# A minibinder against a bacterial Mut7-C RNase domain

The target is a bacterial Mut7-C RNase domain-containing protein, and the sequence here may cover only one domain of it.

Target sequence: MMPCVGQDKEPDREIRFACDAMLGGLARWLRAWGYDAAWRRDISDWELIRLAQRERRVLLSSDQGIFRIGWVRDGDLPALWIPQGMSRQGQLEYVCRHLHLPRREPRCMRCGGALVPVRKEEVWERIPPKTRLWLDAYYQCQRCGQLFWEGTHWQRIERTLQHVAESVPR

The site is built from helices, a short strand and nearby loops. It mixes aromatic and aliphatic side chains with several arginines. The binder is a 67-residue protein with three helices.

Starting binder: PPEELLFFMWMLYLIFDDEEEEARRRGARRAARRRARRRLVEEFAEEVGMDPEEAEELFTRFLEEVQ

Computed backbone of the complex, before any changes:
Amino acid sequence: MMPCVGQDKEPDREIRFACDAMLGGLARWLRAWGYDAAWRRDISDWELIRLAQRERRVLLSSDQGIFRIGWVRDGDLPALWIPQGMSRQGQLEYVCRHLHLPRREPRCMRCGGALVPVRKEEVWERIPPKTRLWLDAYYQCQRCGQLFWEGTHWQRIERTLQHVAESVPR
Amino acid sequence: PPEELLFFMWMLYLIFDDEEEEARRRGARRAARRRARRRLVEEFAEEVGMDPEEAEELFTRFLEEVQ
Repeated sequence: MMPCVGQDKEPDREIRFACDAMLGGLARWLRAWGYDAAWRRDISDWELIRLAQRERRVLLSSDQGIFRIGWVRDGDLPALWIPQGMSRQGQLEYVCRHLHLPRREPRCMRCGGALVPVRKEEVWERIPPKTRLWLDAYYQCQRCGQLFWEGTHWQRIERTLQHVAESVPR
Repeated sequence: PPEELLFFMWMLYLIFDDEEEEARRRGARRAARRRARRRLVEEFAEEVGMDPEEAEELFTRFLEEVQ
């Protein structure tokens, strides 16, 4: 059963998340998996609820207290409790399994915004000189402007995402 | 540090956190985990043309801020 009981408008094409302060790693993995996951280091429970409500995000939290608040408890605000003690890969698998999240094009791991290709020439001065010699494909976040490129570090992230995809039923 | 490098510190952190947890579950010794971290940072430094020692200092400071 899908936990999104509080949907009151036609669903967007993809689900979005609001993550409590303790779930910064999960938020970044969700962005890499292709989903907009909001996170701030010092967000309070009430700020998190207001963000989730205002932006129609599924609330993710490991704080059981937030699930006793009526709006969350009664299902008016979609939410999923995340057990503590799991690895970050395990948390991603857990969310993907419970919410049936297909893998999508990665989003900005800094903010969750959409990534679009940019021409190397347009961002030349922002690219470290040695990186320019090895890589030609660059992307920029539409929301925060962060420059991204697929170096060996992305290859490592990609391997983890592949393991998650293999472990979660299609 | 330039904004682009900060973004890559976040990417390094994501990788480090995942690989460190796996290594701990595997029972890898602390010294082996430190060597793996060093290799991760040195690989990044080489790819972008940064001094490896400077990259290690930057990543260490970043870890102190997020942990």

Every structure and binding effect described here, however believable, comes from computation and has not been measured. Each design makes one change to the parent, meaning the best binder so far.

## Where helix 2 meets the target

Is V48A a predicted upgrade?

No, it is a predicted downgrade. In the parent, V48 on helix 2 rests against target P128. Alanine only grazes target P128, K130 and T131, and several helix 1 contacts rearrange, with binder M11 leaving target M109 and binder L12 leaving target H153. Removing two methyl groups may leave too little bulk to seat the helices as before. V48 stays.

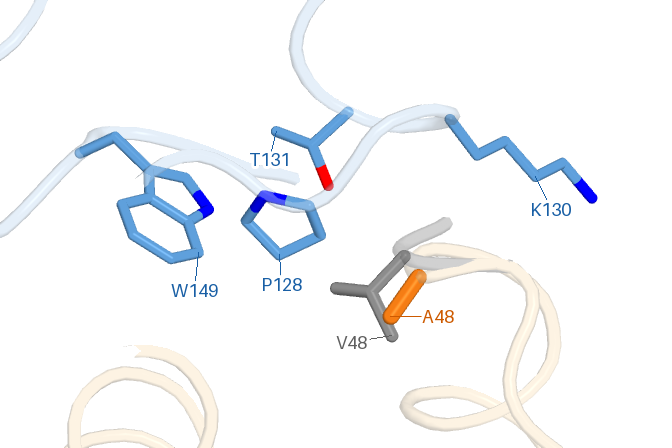
V48A beside target P128, K130, T131 and W149, with the old side chain in gray, the new one in orange and target residues in blue. The close-ups each come from a single predicted structure, whose polar contacts are dashed; only those that persist from model to model count as bonds in the text.

What's the likely effect of E47L?

A loss in binding is predicted. Binder E47 lies against target G151 and T152 and hydrogen-bonds to the T152 backbone. Leucine's side chain cannot make that bond, which suggests a poor match for this polar spot. The design cannot be placed reliably on the target, however, so its new contacts are unknown. The parent stands.

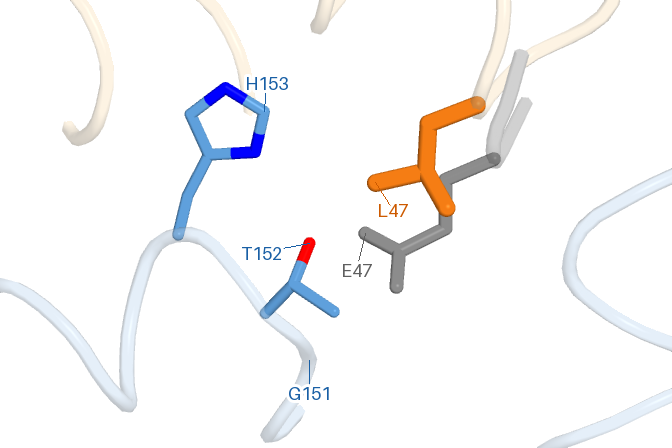
E47L with target G151, T152 and H153.

What is the expected affinity change for the E43Y variant?

A decrease is expected. Binder E43 forms a salt bridge with target R156, and tyrosine replaces its charge with a bulky neutral ring. Losing the charge pair is a plausible cause, but no dependable model of the new complex emerges to confirm it. E43 is kept.

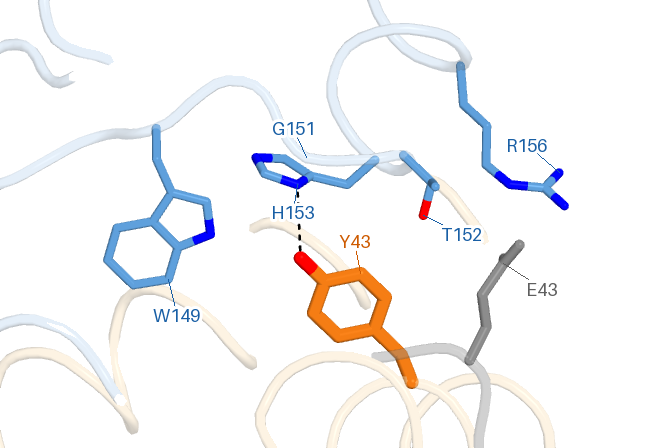
E43Y with target W149, T152, H153 and R156.

## The C-terminal half of helix 1

Could E19S give the binder a tighter hold on the target?

No, the predicted hold is looser. Binder E19 also pairs with target R156, whereas the short, uncharged serine finds no lasting partner. Elsewhere, binder M11 loses target W154, and new contacts by binder W10 and R25 apparently fail to compensate. Together with E43Y, this suggests that target R156 favors acidic neighbors. E19 remains.

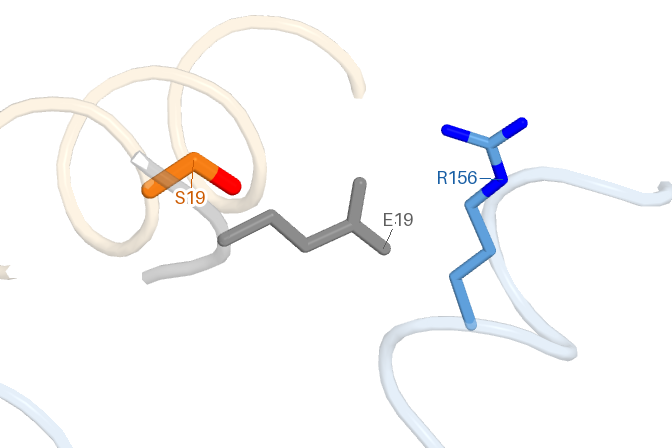
E19S with target R156.

Is R25E an upgrade in the modelled complex?

No, it is more of a sidegrade. Arginine and glutamate at binder position 25 both just brush target S87, although binder D17 gains packing against target R88. A side chain this loosely engaged can apparently reverse its charge at little cost. The change is not carried forward.

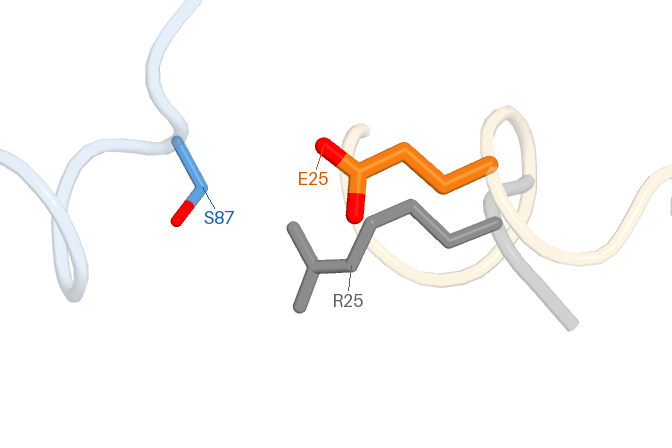
R25E with target S87.

What's the likely effect of D18I?

A gain in binding is predicted. Binder D18 touches target W29 and hydrogen-bonds to target T160. Isoleucine gives up that bond and packs against both residues. A branched hydrocarbon probably suits the tryptophan ring better than a carboxylate, which is costly to take out of water.

The binder also shifts on the target. Binder E3 takes over from E4 in pairing with target R126, binder F7 trades target Q146 for W149, and binder L6 reaches Q146, so the benefit may not be purely local. This design becomes the parent.

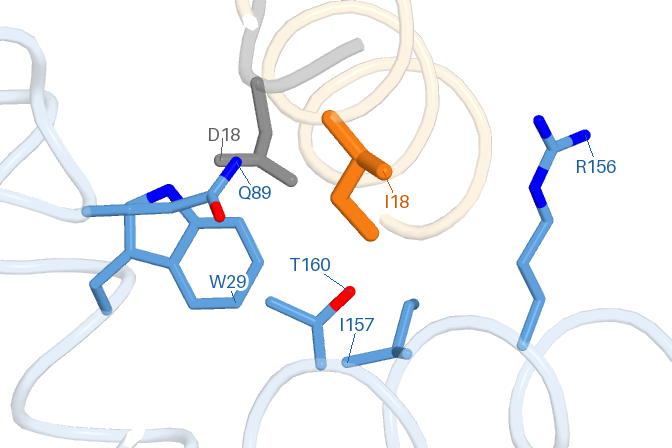
D18I with target W29, Q89, I157 and T160.

## Around target R28 and W29

What is the expected affinity change for the Y13E variant?

An increase is expected. In the parent, Y13 lies against target R28. Glutamate preserves that packing and adds a salt bridge, the likely source of the gain: its methylenes can touch the arginine while its carboxylate meets the positive charge. Binder V66 also settles against R28, while binder L6 and E21 lose their packing on target Q146 and S87, respectively. Y13E joins D18I in the parent.

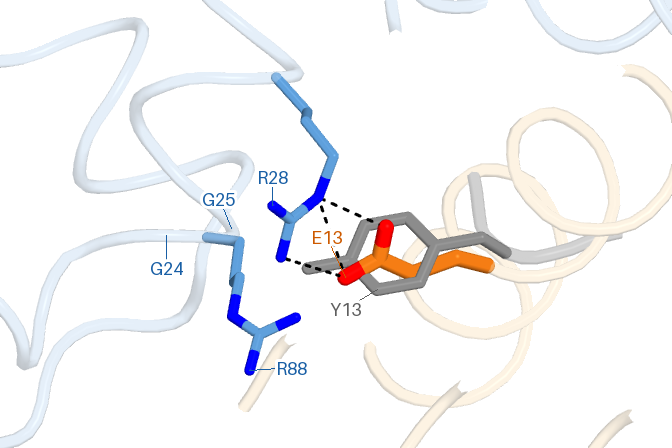
Y13E with target G24, G25, R28 and R88.

Could V66I give the binder a tighter hold on the target?

No, the computed hold is looser. Binder V66, near the end of helix 3, both touches target R28 and hydrogen-bonds to it through the backbone. Isoleucine keeps the packing without the bond, and binder F8 loses target P128. The extra carbon may nudge the backbone out of position. V66 stays.

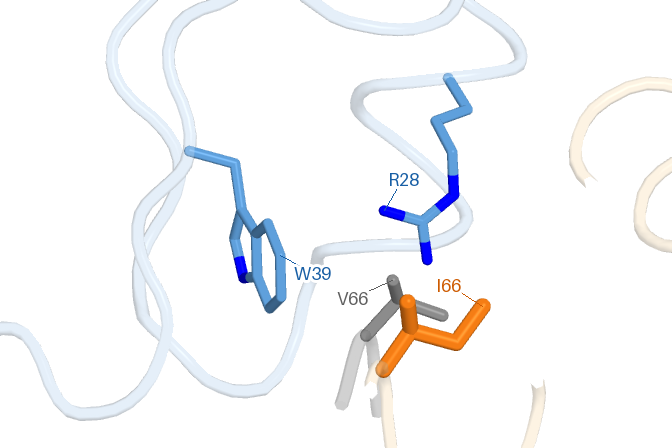
V66I with target R28 and W39.

Is W10E a predicted upgrade?

No, it comes out as a downgrade. Binder W10 spreads across target R28, M109 and R110. Glutamate makes a salt bridge with R28 and still touches R110, but loses M109. Binder V66 also lets go of R28, though binder E47 gains hydrogen bonds to target T152. The new polar contacts seem unable to replace a broad ring, even with arginines close by. The parent is unchanged.

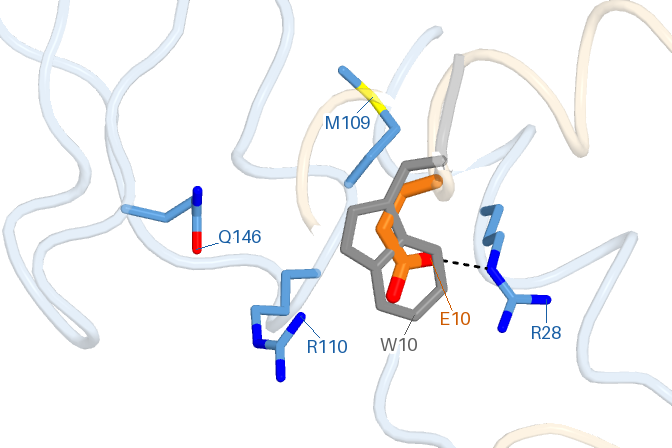
W10E with target R28, M109, R110 and Q146.

What's the likely effect of D17S?

A large loss in binding is predicted. In this parent, D17 sits against target W29 and R88, hydrogen-bonding to the tryptophan and forming a salt bridge with the arginine. Serine scarcely reaches either. Contacts from binder E13 and V66 to target R28 also thin out, while binder E4 regains target R126 and L147. Aspartate probably matters so much because one carboxylate serves both a hydrogen-bond donor and a positive charge. D17 is kept.

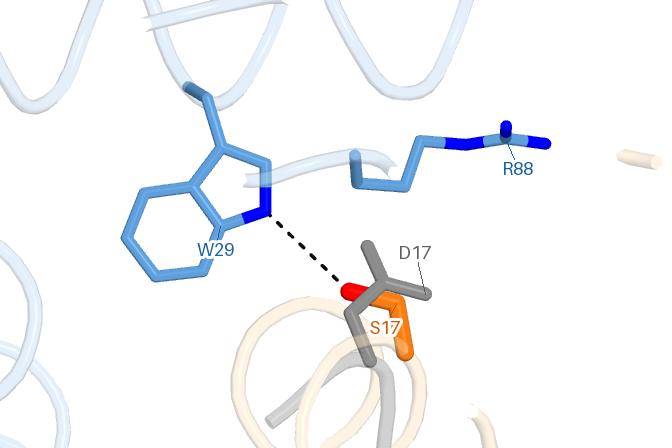
D17S with target W29 and R88.

What is the expected affinity change for the E13D variant?

A decrease is expected. Aspartate at binder position 13 retains both the packing and the salt bridge with target R28, so the direct contacts do not explain the loss. Elsewhere, binder V66 loses its backbone hydrogen bond to R28, and binder M11 trades target I157 for F148. The shorter acid may hold the arginine in a less useful position. E13 remains.

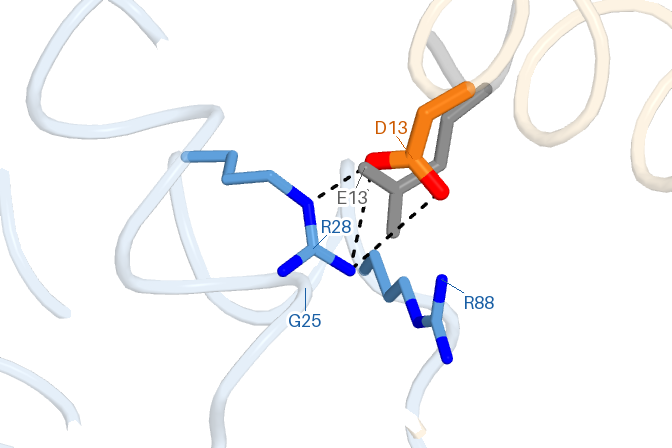
E13D with target G25, R28 and R88.

## Along helix 1

Could E22A give the binder a tighter hold on the target?

No, the modelled hold is looser. Neither glutamate nor alanine at binder position 22 stays in touch with the target, so contacts offer no explanation. The glutamate might contribute long-range attraction to an arginine-rich site, or stabilize the binder itself, but both ideas are conjecture. The parent keeps E22.

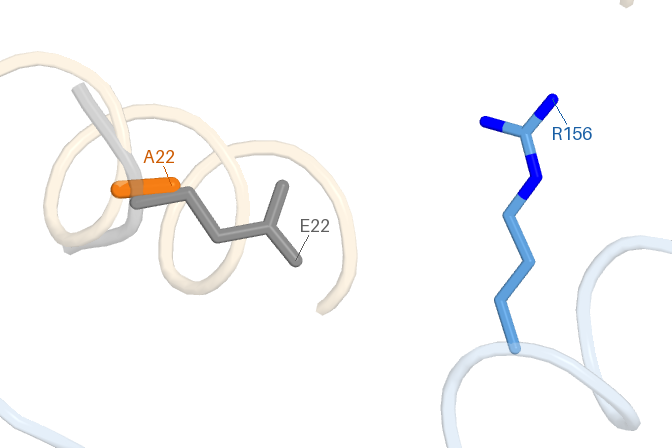
E22A with target R156.

Is W10F a predicted upgrade?

Yes, it comes out as an upgrade. Phenylalanine covers the same target residues as tryptophan, namely R28, M109 and R110, and binder L6 now leans on R110 too. Considered alongside W10E, this suggests that the position favors an aromatic ring, and that a smaller ring lets its neighbors settle closer. W10F is carried forward with Y13E and D18I.

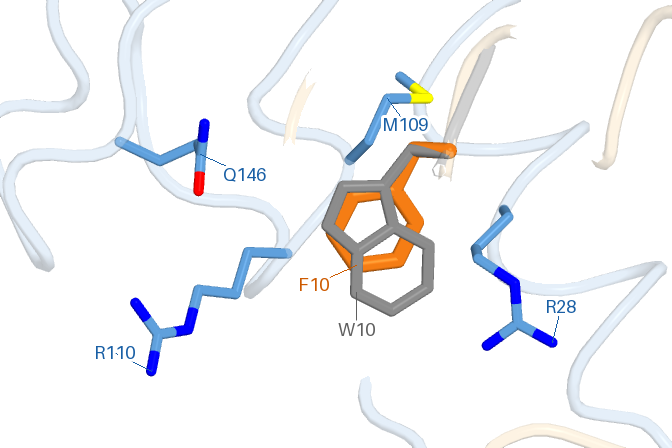
W10F with target R28, M109, R110 and Q146.

## Toward target K130 and S87

What's the likely effect of E47N?

No real change in binding is predicted. In the current parent, E47 hydrogen-bonds to target T131 and H153, different partners from those in the starting complex. Asparagine only skims target K130 and H153. The lost bonds appear to be worth little here, perhaps because water can replace them. E47 stays.

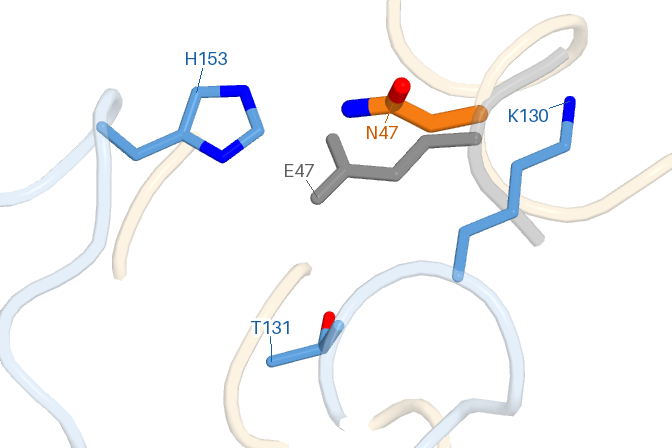
E47N with target K130, T131 and H153.

What is the expected affinity change for the E47D variant?

None to speak of is expected. Aspartate keeps the charge of binder E47 but loses its hydrogen bonds to target T131 and H153, making only glancing contact with K130 and H153. Both shorter polar residues are therefore tolerated, while leucine was harmful. Polarity may matter more than charge or reach, although leucine was tried in an earlier parent. The change is set aside.

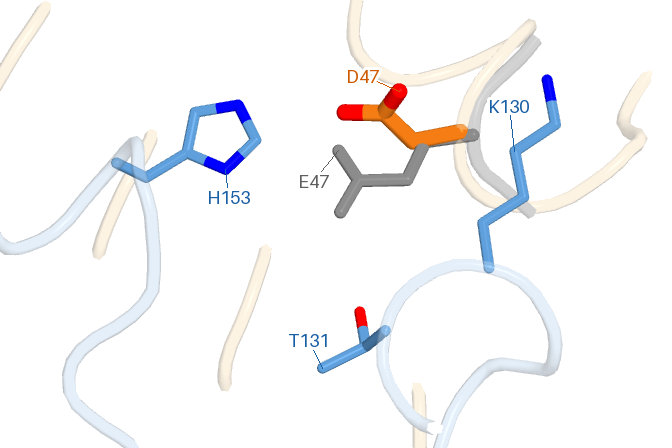
E47D with target K130, T131 and H153.

Could V48L give the binder a tighter hold on the target?

No, the predicted hold stays similar. Binder V48 no longer has a persistent target contact in this parent, and leucine makes none either. Binder F44 gains target H153 while binder M11 loses target M109. Given the earlier loss with alanine, valine may already supply enough bulk, though the binder has shifted since then. V48 is kept.

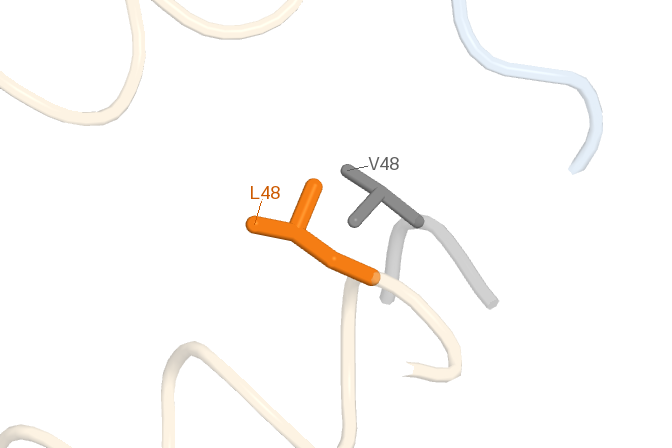
V48L on the binder, with no target residue near enough to be drawn.

Is E21D an upgrade in the modelled complex?

No, it is closer to a sidegrade. Binder E21 lightly brushes target S87 and Q89. Aspartate packs against S87 and hydrogen-bonds to the Q89 backbone, and binder D17 recovers a salt bridge with target R88. These added contacts bring no clear predicted benefit, possibly because shedding water offsets them. The parent stands.

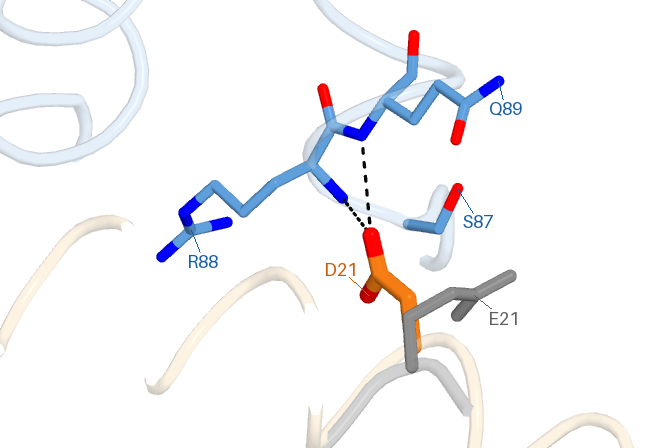
E21D with target S87, R88 and Q89.

## The whole interface

The best design overall is W10F/Y13E/D18I. It is predicted to be far better than the starting binder, and its interface is modelled with confidence.

Final binder: PPEELLFFMFMLELIFDIEEEEARRRGARRAARRRARRRLVEEFAEEVGMDPEEAEELFTRFLEEVQ

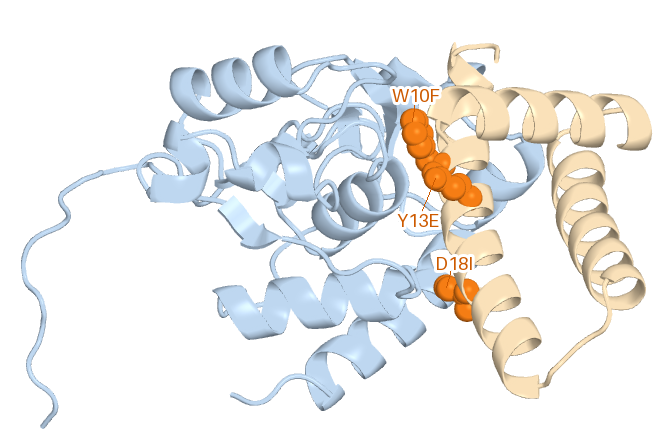
The final complex, with the target in pale blue, the binder in pale orange and the side chains changed by W10F/Y13E/D18I as orange spheres.

The predictions favor a binder whose first helix lays a nonpolar face across the site. Binder F7 and F8 cover the region around target W149, while binder M11, L14 and I15 gather around target I157, between target W29 and H153. These positions were never varied, so their role is inferred from contacts alone. The changes support a compact aromatic ring at binder position 10, against target R28, M109 and R110, and a branched hydrophobic residue at position 18, against target W29 and T160.

Around that face, the predictions favor well-placed acids. Binder position 17 wants aspartate beside target W29 and R88, position 13 wants the full length of glutamate for target R28, and position 19 wants glutamate for target R156. Binder E22 and E43 are also worth keeping, although neither has a steady target contact in the final complex. Valine suits binder position 66, where its backbone bonds to target R28, while positions 21, 25, 47 and 48 allow some latitude.

The predictions argue against serine at binder positions 17 and 19, an acid in place of the ring at 10, leucine at 47, alanine at 48 and extra bulk at 66. On this arginine-rich target, they favor negative charge where it adds to existing packing without displacing it.